Q: The target is a YceI family protein from Pseudomonadota.

Target sequence: MTHTALTRSTLAAALALGLAGPAQAIEYGTLDTTASKVGFRYTQMGVTLDGQFKQFSAQLRFDPARPEAASTTFEVPLAGIDTGSPEGDDEVKAKTWFDTANHPVARFVSSAVKPLGGNRFEVTGELSIKGKTRPVSFPVTYTPGAPTATFEGALPLRRGDFAIGEGDWASFDIVANNVVVVFHLIAKPLAQ

Starting nanobody, numbered sequentially: EVQLVESGGGLVQPGGSLRLSCAASGRDFRLYIMGWFRQAPGKGRELVASIIWSNGRTYYPDSVEGRFTISRDNAKRMVYLQMNSLRAEDTAVYYCAAEGSTPFRPSALYWGQGTQVTVSS

Structure prediction before any mutation:
């Protein structure tokens, strides 16, 4: 009786410890799009205005133990753009601006992730908007959590590099060339 | 459909003051933002002041902040630029610009013909 109870207790403790160990290896792979935000700041006649993209999705793989192996494909359907004005939203979808009839989705595909220290990473990849592809590189701050993680950053862009706003708008007098995409992304663990 | 007419330009000595006016006329349009731009010979056009029509929020670049003041009269549909402590580098043609309530649309962007400001001894 004493040998059997001791043996069961020892096995139960070992099994409990064995199961707890692998649960610490968290890889993040799914955005919580409801908790996540992708915004942008733009300027009209010197006045800074806030916009957002109401729709976006990502394929993400991020293991905090191997951050250089991380990858993402990030997509923004431009039909969900919010410039702060419903009339402005319609106008920026036109041929002169995003031309969403021909180019409905903006896309980022990562090619490298480099640690900067302090849970910061330099993310490099290609950004495609309006049929034009440009290399970009920007820092991202990772905040670990349980069960979710947060990724935050800003991506400065020149809209002229993508022909966003042609003709008179390409002088940049009224709507500035510089636009900053600001993101706050909540990622969930991959199911194991 | 919308016309902008500037007035108040002229010759002034350094350290002097001028007040520019811009009258907006036309039927059935709502203003969103109005601004003043200037263009010196051989240079690009630059913004020097703007005002959001609905709430009076303003912007000034560093080159004129503290010297220039934009204001509006909603009832008269007028915008003013008070220019104080004028310098030779303020010499330019000054243009009034406005966006109607449909931003980003080319037909909702309006420009005046300009008024000359010359700052010289």
């Amino acid at each position: 009786m004493t040998h059997t109870a001791l043996t069961r207790s020892t096995l139960a403790a070992a099994l409990a410890l064995g199961l707890a160990g692998p649960a610490q290896a968290i890889e993040y792979g799914t955005l919580d799009t409801t908790a996540s935000k992708v915004g942008f700041r733009y300027t009209q006649m010197g006045v800074t205005l806030d916009g957002q993209f109401k729709q976006f999705s990502a394929q993400l793989r991020f293991d905090p133990a191997r951050p250089e192996a991380a990858s993402t494909t990030f997509e923004v359907p431009l039909a969900g753009i919010d410039t702060g004005s419903p009339e402005g939203d319609d106008e920026v979808k036109a041929k002169t601006w995003f031309d969403t009839a021909n180019h409905p989705v903006a896309r980022f595909v990562s090619s490298a992730v480099k640690p900067l220290g302090g849970n910061r990473f330099e993310v490099t990849g290609e950004l495609s908007i309006k049929g034009k592809t440009r290399p970009v590189s920007f820092p991202v701050t990772y905040t670990p959590g349980a069960p979710t993680a947060t990724f935050e950053g800003a991506l400065p862009l020149r809209r002229g590099d993508f022909a966003i706003g042609e003709g008179d708008w390409a002088s940049f007098d009224i709507v500035a060339n510089n636009v900053v995409v600001v993101f706050h992304l909540i990622a969930k663990p991959l199911a194991q | 459909e919308v016309q902008l007419v500037e007035s108040g330009g002229g010759l002034v000595q350094p350290g002097g003051s001028l007040r520019l006016s811009c009258a907006a006329s036309g039927r059935d349009f709502r203003l969103y933002i109005m601004g003043w731009f200037r263009q010196a010979p051989g240079k690009g056009r630059e913004l020097v002041a703007s005002i959001i029509w609905s709430n009076g929020r303003t912007y000034y670049p560093d080159s004129v902040e503290g010297r220039f003041t934009i204001s509006r009269d909603n009832a008269k549909r007028m915008v003013y630029l008070q220019m104080n402590s004028l310098r030779a580098e303020d010499t330019a043609v000054y243009y009034c610009a406005a966006e109607g309530s449909t931003p980003f649309r080319p037909s909702a962007l309006y420009w005046g013909q300009g008024t000359q400001v010359t700052v010289s001894s």

A: Every effect on binding described here comes from scoring computed structures, and none from experiment.

Q: What does the first trial, I33W/Y59T/F104L/R105Y, do?

A: It brings a large predicted loss, with no reliable pose. In the starting binder, Ile33 touches target Met45 and Val47, Tyr59 touches target Gly46, and Arg105 forms a salt bridge with target Glu91. Binder Phe104 nestles among target residues including Tyr42, Val92 and Trp97. No single edit can be blamed.

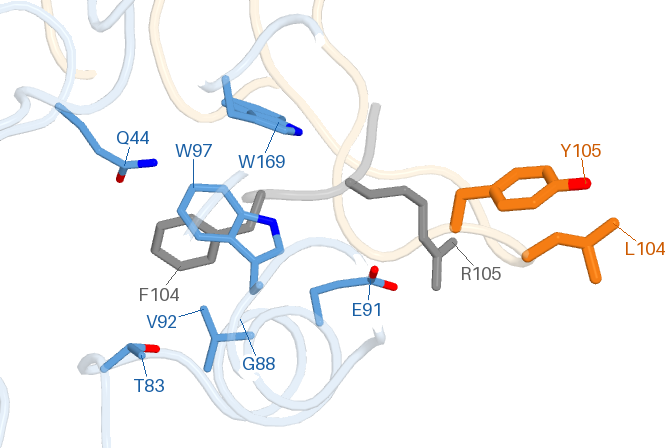
F104L and R105Y overlaid near target Glu91 and Trp97, with old side chains gray, new ones orange and target residues blue. Here and below, any dashes link polar atoms that lie close in one sampled model; only those that persist from model to model count as bonds in the text.

Q: What about I33V/R57S/S101R?

A: This variant is predicted to bind more weakly. Arg101 in the binder's CDR3 gains a salt bridge to target Glu87, but the shorter Val33 and Ser57 both lose target Val47. That hydrophobic packing may matter more than the new charge pair.

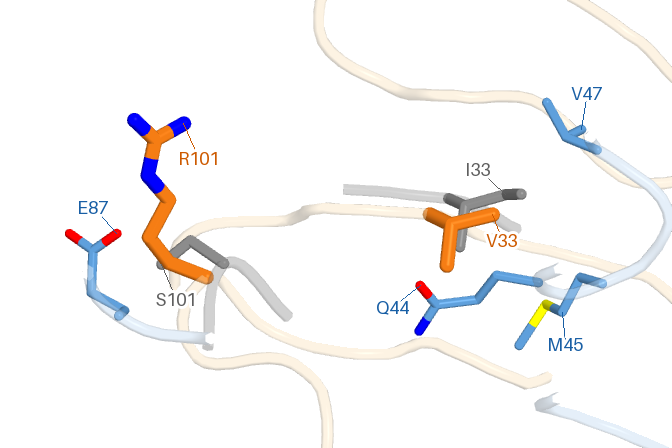
I33V and S101R with target Met45, Val47 and Glu87.

Q: And G35L/S50F/F104I/L109I?

A: Predicted binding is severely impaired, and no pose is dependable. Binder Gly35 and Ser50 sit by target Met45, with Ser50 hydrogen-bonding to its backbone, so bulky replacements may crowd it. The edits also alter binder Phe104 and Leu109, which both contact target Trp169.

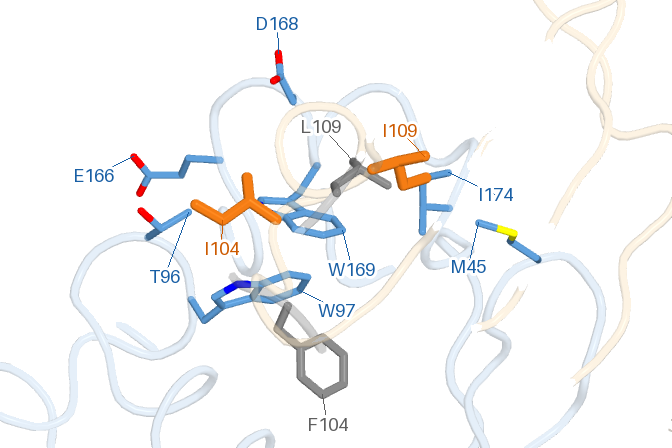
F104I and L109I overlaid near target Trp97, Trp169 and Ile174.

Q: How does R57W/Y59W/R105K/P106G fare?

A: It is predicted to destabilize the complex greatly, leaving the pose uncertain. Two tryptophans in CDR2 may fit poorly against target Gly46 and Val47, and glycine could loosen CDR3 near target Trp169.

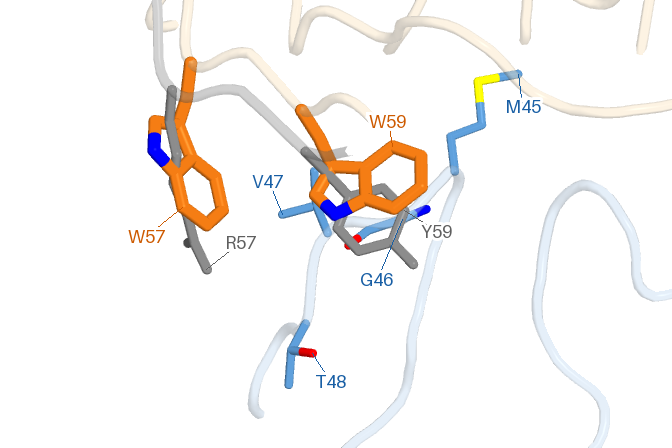
R57W and Y59W with target Gly46, Val47 and Thr48.

Q: What happens with G35D/I52R/L109S?

A: The prediction is much weaker binding, without a trustworthy pose. Binder positions 35, 52 and 109 face target Met45, Val47 and the Trp169/Ile174 pair, respectively. Charged or polar side chains plausibly suit these greasy surfaces badly.

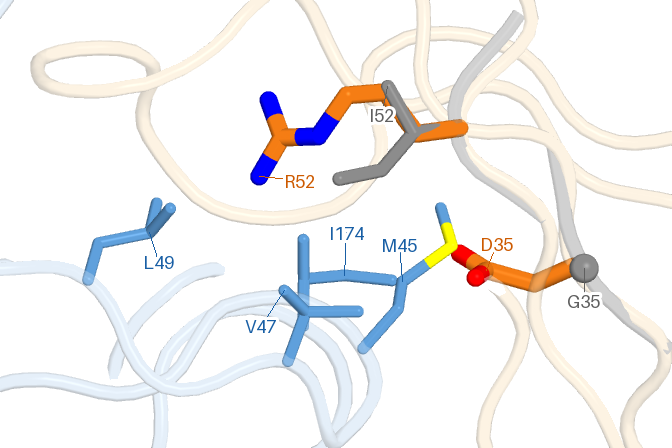
I52R and G35D overlaid near target Met45, Val47 and Leu49.

Q: What comes of R57K/E99I/T102S/F104D?

A: It is predicted to bind more tightly and becomes the running best. Binder Glu99 hydrogen-bonded to target Gln44, whereas Ile99 packs against target Gln44, Met45, Trp169 and Ile174. Binder Lys57 keeps target Val47, and binder Arg30 gains a salt bridge to target Glu87. Ser102 and Asp104 in CDR3 make no lasting contact, so the phenylalanine's extensive packing proves dispensable here. Ile99 may compensate, though it is not tested alone.

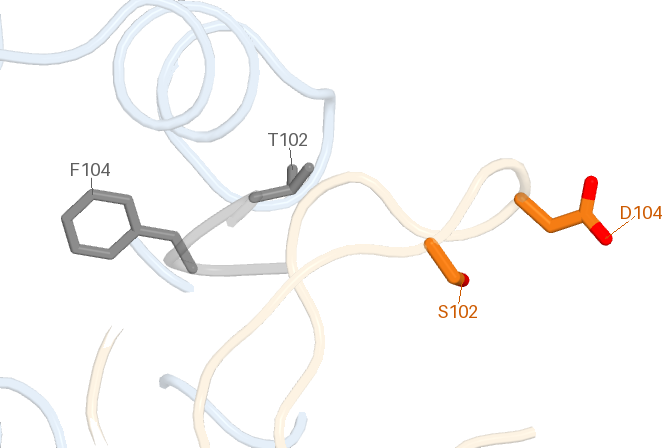
F104D and T102S in an overlay, with no target residue near enough to draw.

Q: From there, what does R30K/Y32F/R105T do?

A: It is predicted to impair binding. The pose shifts, and binder positions 30 and 32 in CDR1 both lose target Glu87, salt bridge included. Binder Thr105 only grazes target Thr83, offering little in return.

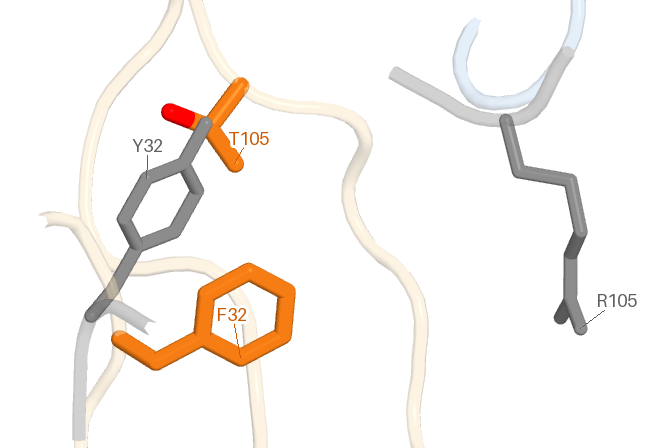
Y32F and R105T in an overlay, with no target residue near enough to draw.

Q: And R30I/Y32L/S107N/L109V?

A: A large loss is predicted. CDR1 again lets go of target Glu87, which isoleucine cannot pair with by charge. Binder Asn107 touches target Glu87 and Glu91 but lacks the serine's hydrogen bonds to target Glu91, Trp97 and Trp169. The smaller binder Val109 no longer reaches target Asp168.

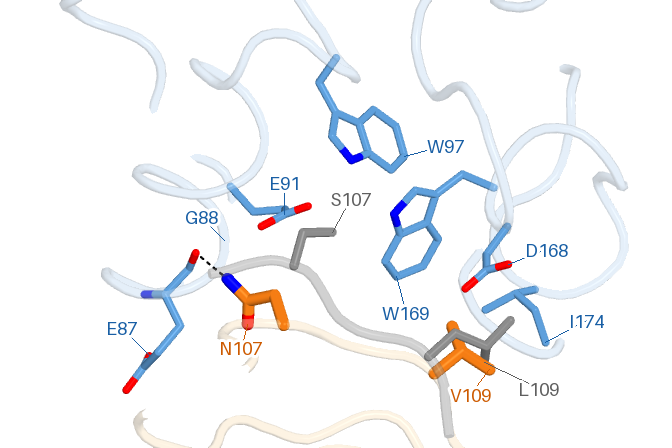
S107N and L109V with target Glu87, Glu91, Asp168 and Trp169.

Q: What about Y32F/I52L?

A: This pair is predicted to bind far more weakly. The binder settles differently: Phe32 and Arg30 lose target Glu87, and Leu52 only brushes target Val47. Both edits are conservative, so the loss may reflect the shifted pose more than either side chain's chemistry.

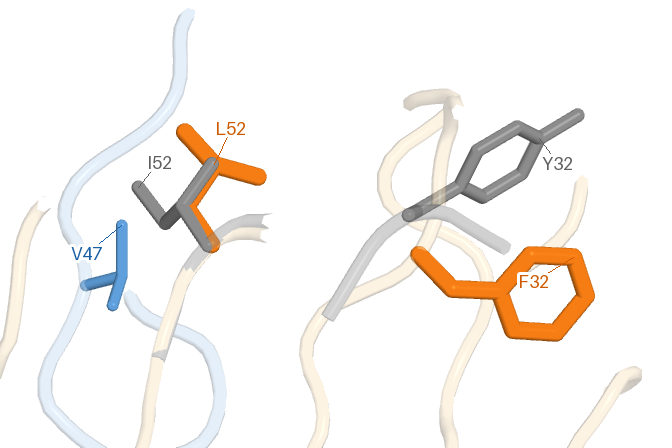
Y32F and I52L in an overlay beside target Val47.

Q: How does R30K/S107L compare?

A: Predicted binding is about the same, so the running best stays. Binder Lys30 lacks the salt bridge to target Glu87, and binder Leu107 trades the serine's hydrogen bonds for packing on target Glu91 alone. New contacts, including a hydrogen bond from binder Tyr32 to target Glu87, may offset this.

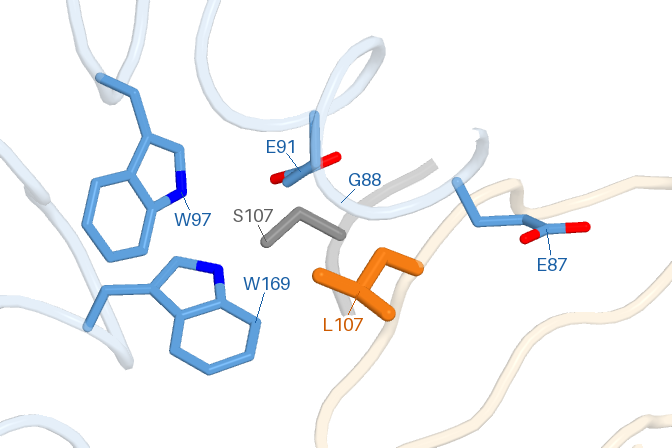
S107L with target Glu91, Trp97 and Trp169.

Q: And D28T/Y32F/S107L?

A: A predicted gain makes this the running best. Binder Leu107 now lies against target Glu87, Gly88, Glu91 and Trp169, and neighboring Pro106 gains target Glu87 and Asp90. Broader packing on this helical surface plausibly replaces the serine's hydrogen bonds. Binder Phe32 holds target Glu87 this time, while position 28 has no stable contact before or after. Y32F and S107L both appeared earlier without a gain, so the combination seems to matter.

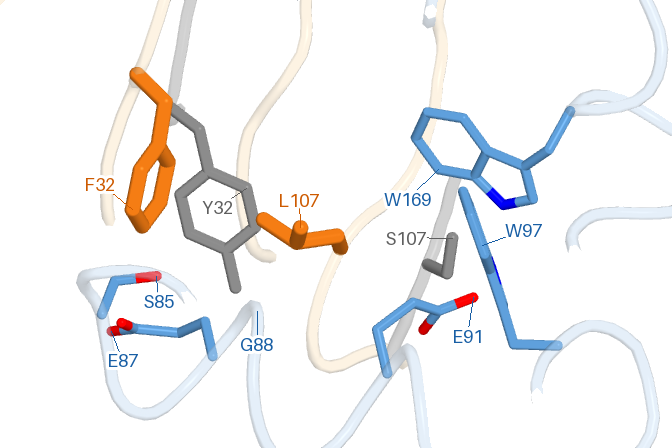
S107L and Y32F with target Glu87, Gly88, Glu91 and Trp169.

Q: What does T58K/A108V do?

A: It leaves predicted binding essentially unchanged and is not kept. Binder position 58 makes no lasting contact with either side chain, and Val108, like the alanine, only skims target Trp169.

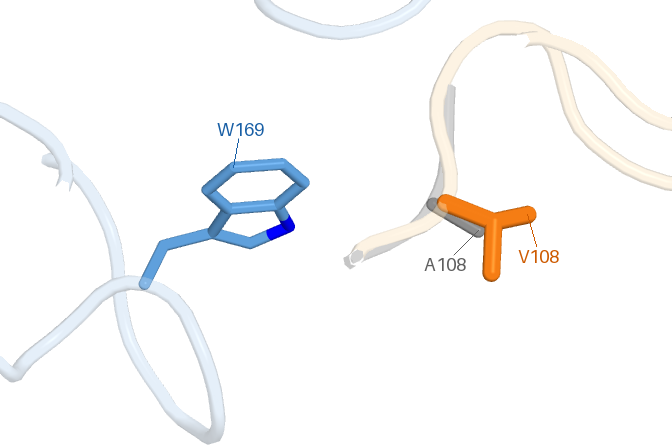
A108V beside target Trp169.

Q: What about R30K/I52L?

A: It is predicted to stabilize the complex and becomes the running best. Binder Lys30 keeps the salt bridge to target Glu87 and adds packing there. Leu52 in CDR2 extends from target Val47 to Leu49, and binder Ile33 regains target Val47. Fuller cover of this hydrophobic strand may explain the gain. Both edits appeared in earlier predicted losses, so their value seems to depend on the surrounding residues.

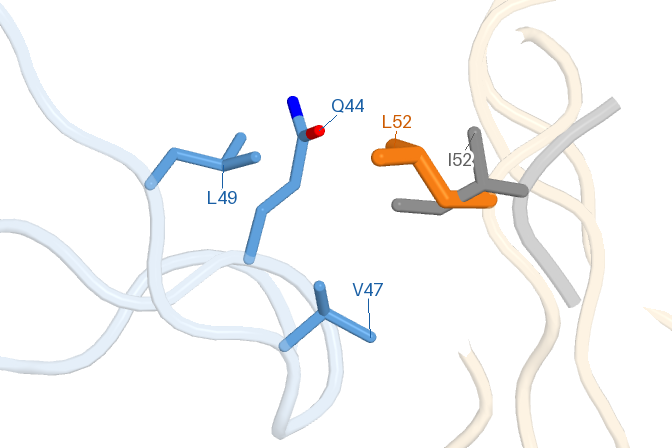
I52L with target Gln44, Val47 and Leu49.

Q: How does Y59D/A98K fare?

A: Weaker binding is predicted. Binder Asp59 still touches target Gly46, and Lys98, like the alanine, hardly meets target Met45. Elsewhere, binder Lys57 loses its hydrogen bond to the backbone of target Thr48, and binder Leu107 loses target Glu87 and Gly88. The new charges may disturb the fit indirectly.

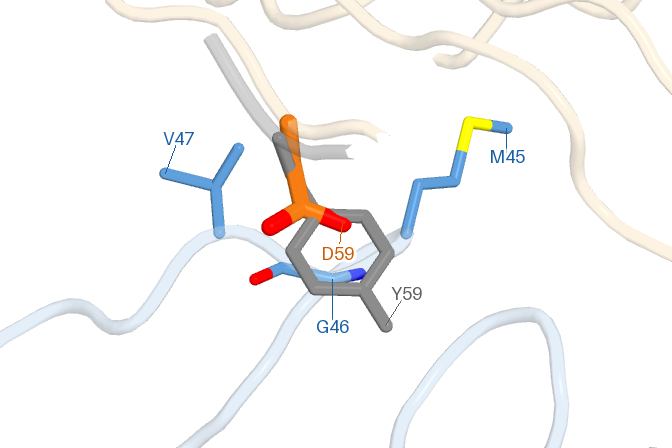
Y59D with target Met45, Gly46 and Val47.

Q: And S101K/A108L?

A: The result is a predicted loss. Binder Lys101 gains packing on target Glu87, and Leu108 stays marginal at target Trp169, but binder Pro106 loses target Glu87, Asp90 and Glu91. The larger side chains may displace that part of CDR3.

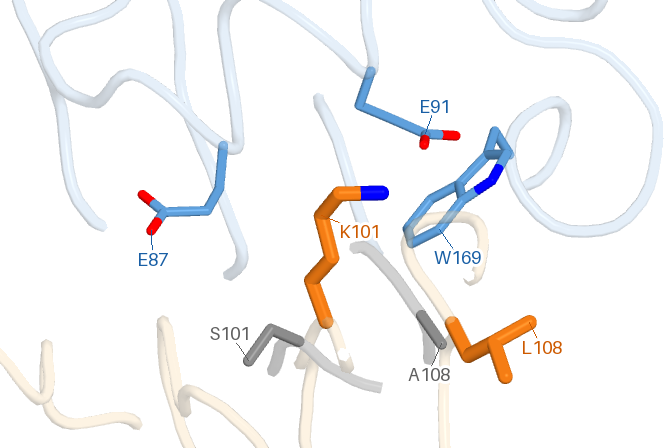
S101K and A108L with target Glu87, Glu91 and Trp169.

Q: What happens with T58K/P106S?

A: Predicted binding hardly changes, and the running best stands. Binder Lys58 makes no lasting contact, Ser106 gives up the proline's packing on target Glu87, Asp90 and Glu91, and binder Leu107 loses target Gly88 and Trp169. The contacts do not explain why this costs so little.

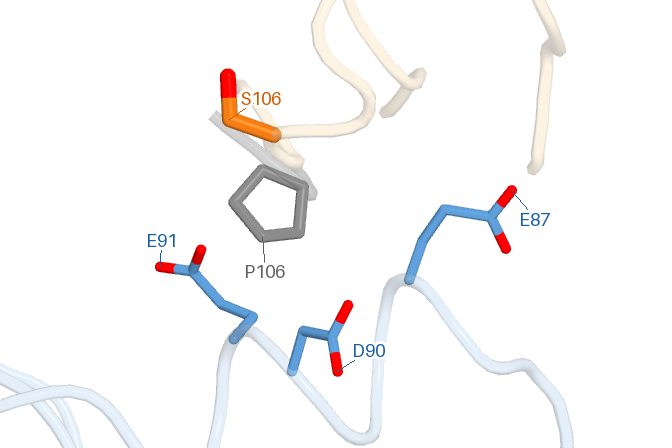
P106S with target Glu87, Asp90 and Glu91.

Q: What about F32L/G35S/S50R/L52Q?

A: It is predicted to impair binding greatly, and no credible pose emerges. Binder Arg50 puts a bulky charge where serine fitted against target Met45, and Gln52 brings a polar group to target Val47 and Leu49. Either could be responsible, as could the edits at binder Phe32, by target Glu87, and Gly35, by target Met45.

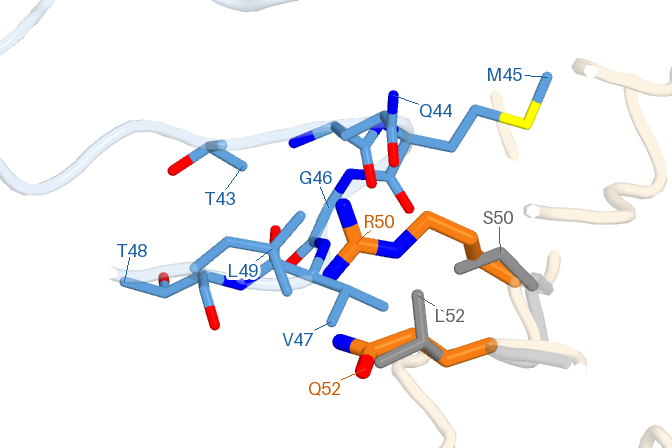
L52Q and S50R overlaid near target Met45, Val47 and Leu49.

Q: Which design is best overall?

A: The one carrying D28T/R30K/Y32F/I52L/R57K/E99I/T102S/F104D/S107L. It is predicted to bind far more tightly than the start, with a confidently modelled interface.

Final sequence: EVQLVESGGGLVQPGGSLRLSCAASGRTFKLFIMGWFRQAPGKGRELVASILWSNGKTYYPDSVEGRFTISRDNAKRMVYLQMNSLRAEDTAVYYCAAIGSSPDRPLALYWGQGTQVTVSS

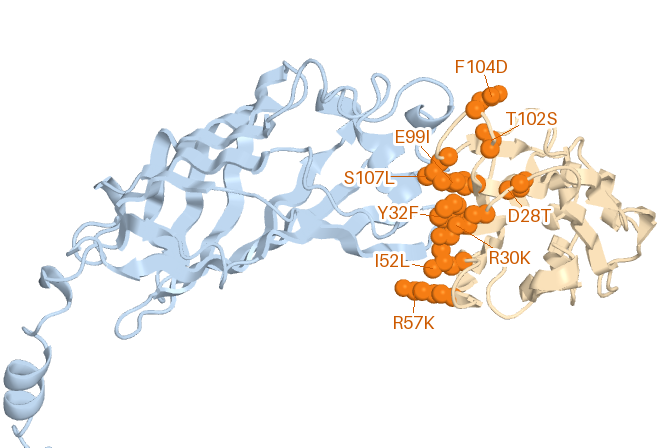
The whole final complex, with the target pale blue, the binder pale orange and side chains that differ from the start as orange spheres.

Q: What does this target want from a binder?

A: The predictions favor hydrophobic cover for target Met45, Val47 and Leu49, supplied by binder Ile33, Phe37, Leu47, Leu52 and Ile99. Small residues at binder 35 and 50 appear to leave room for target Met45, while binder Ser50 and Lys57 hydrogen-bond to the target's backbone and Tyr59 covers target Gly46. Around target Trp169 and Ile174, they favor nonpolar side chains at binder 99, 107, 109 and 111.

The acidic sites suit positive partners: binder Lys30 for target Glu87, with Phe32 packing alongside, and framework Arg45 for target Asp173. Binder positions 58 and 106 tolerate the replacements tried.

The predictions discourage bulk or charge at binder 35 and 50, polar residues at 52, and edits that pull CDR1 off target Glu87. Basic residues at binder 101 also appear only in predicted losses, despite reaching that glutamate. All of these are inferences from combined edits, and the same substitution can fare differently in another background.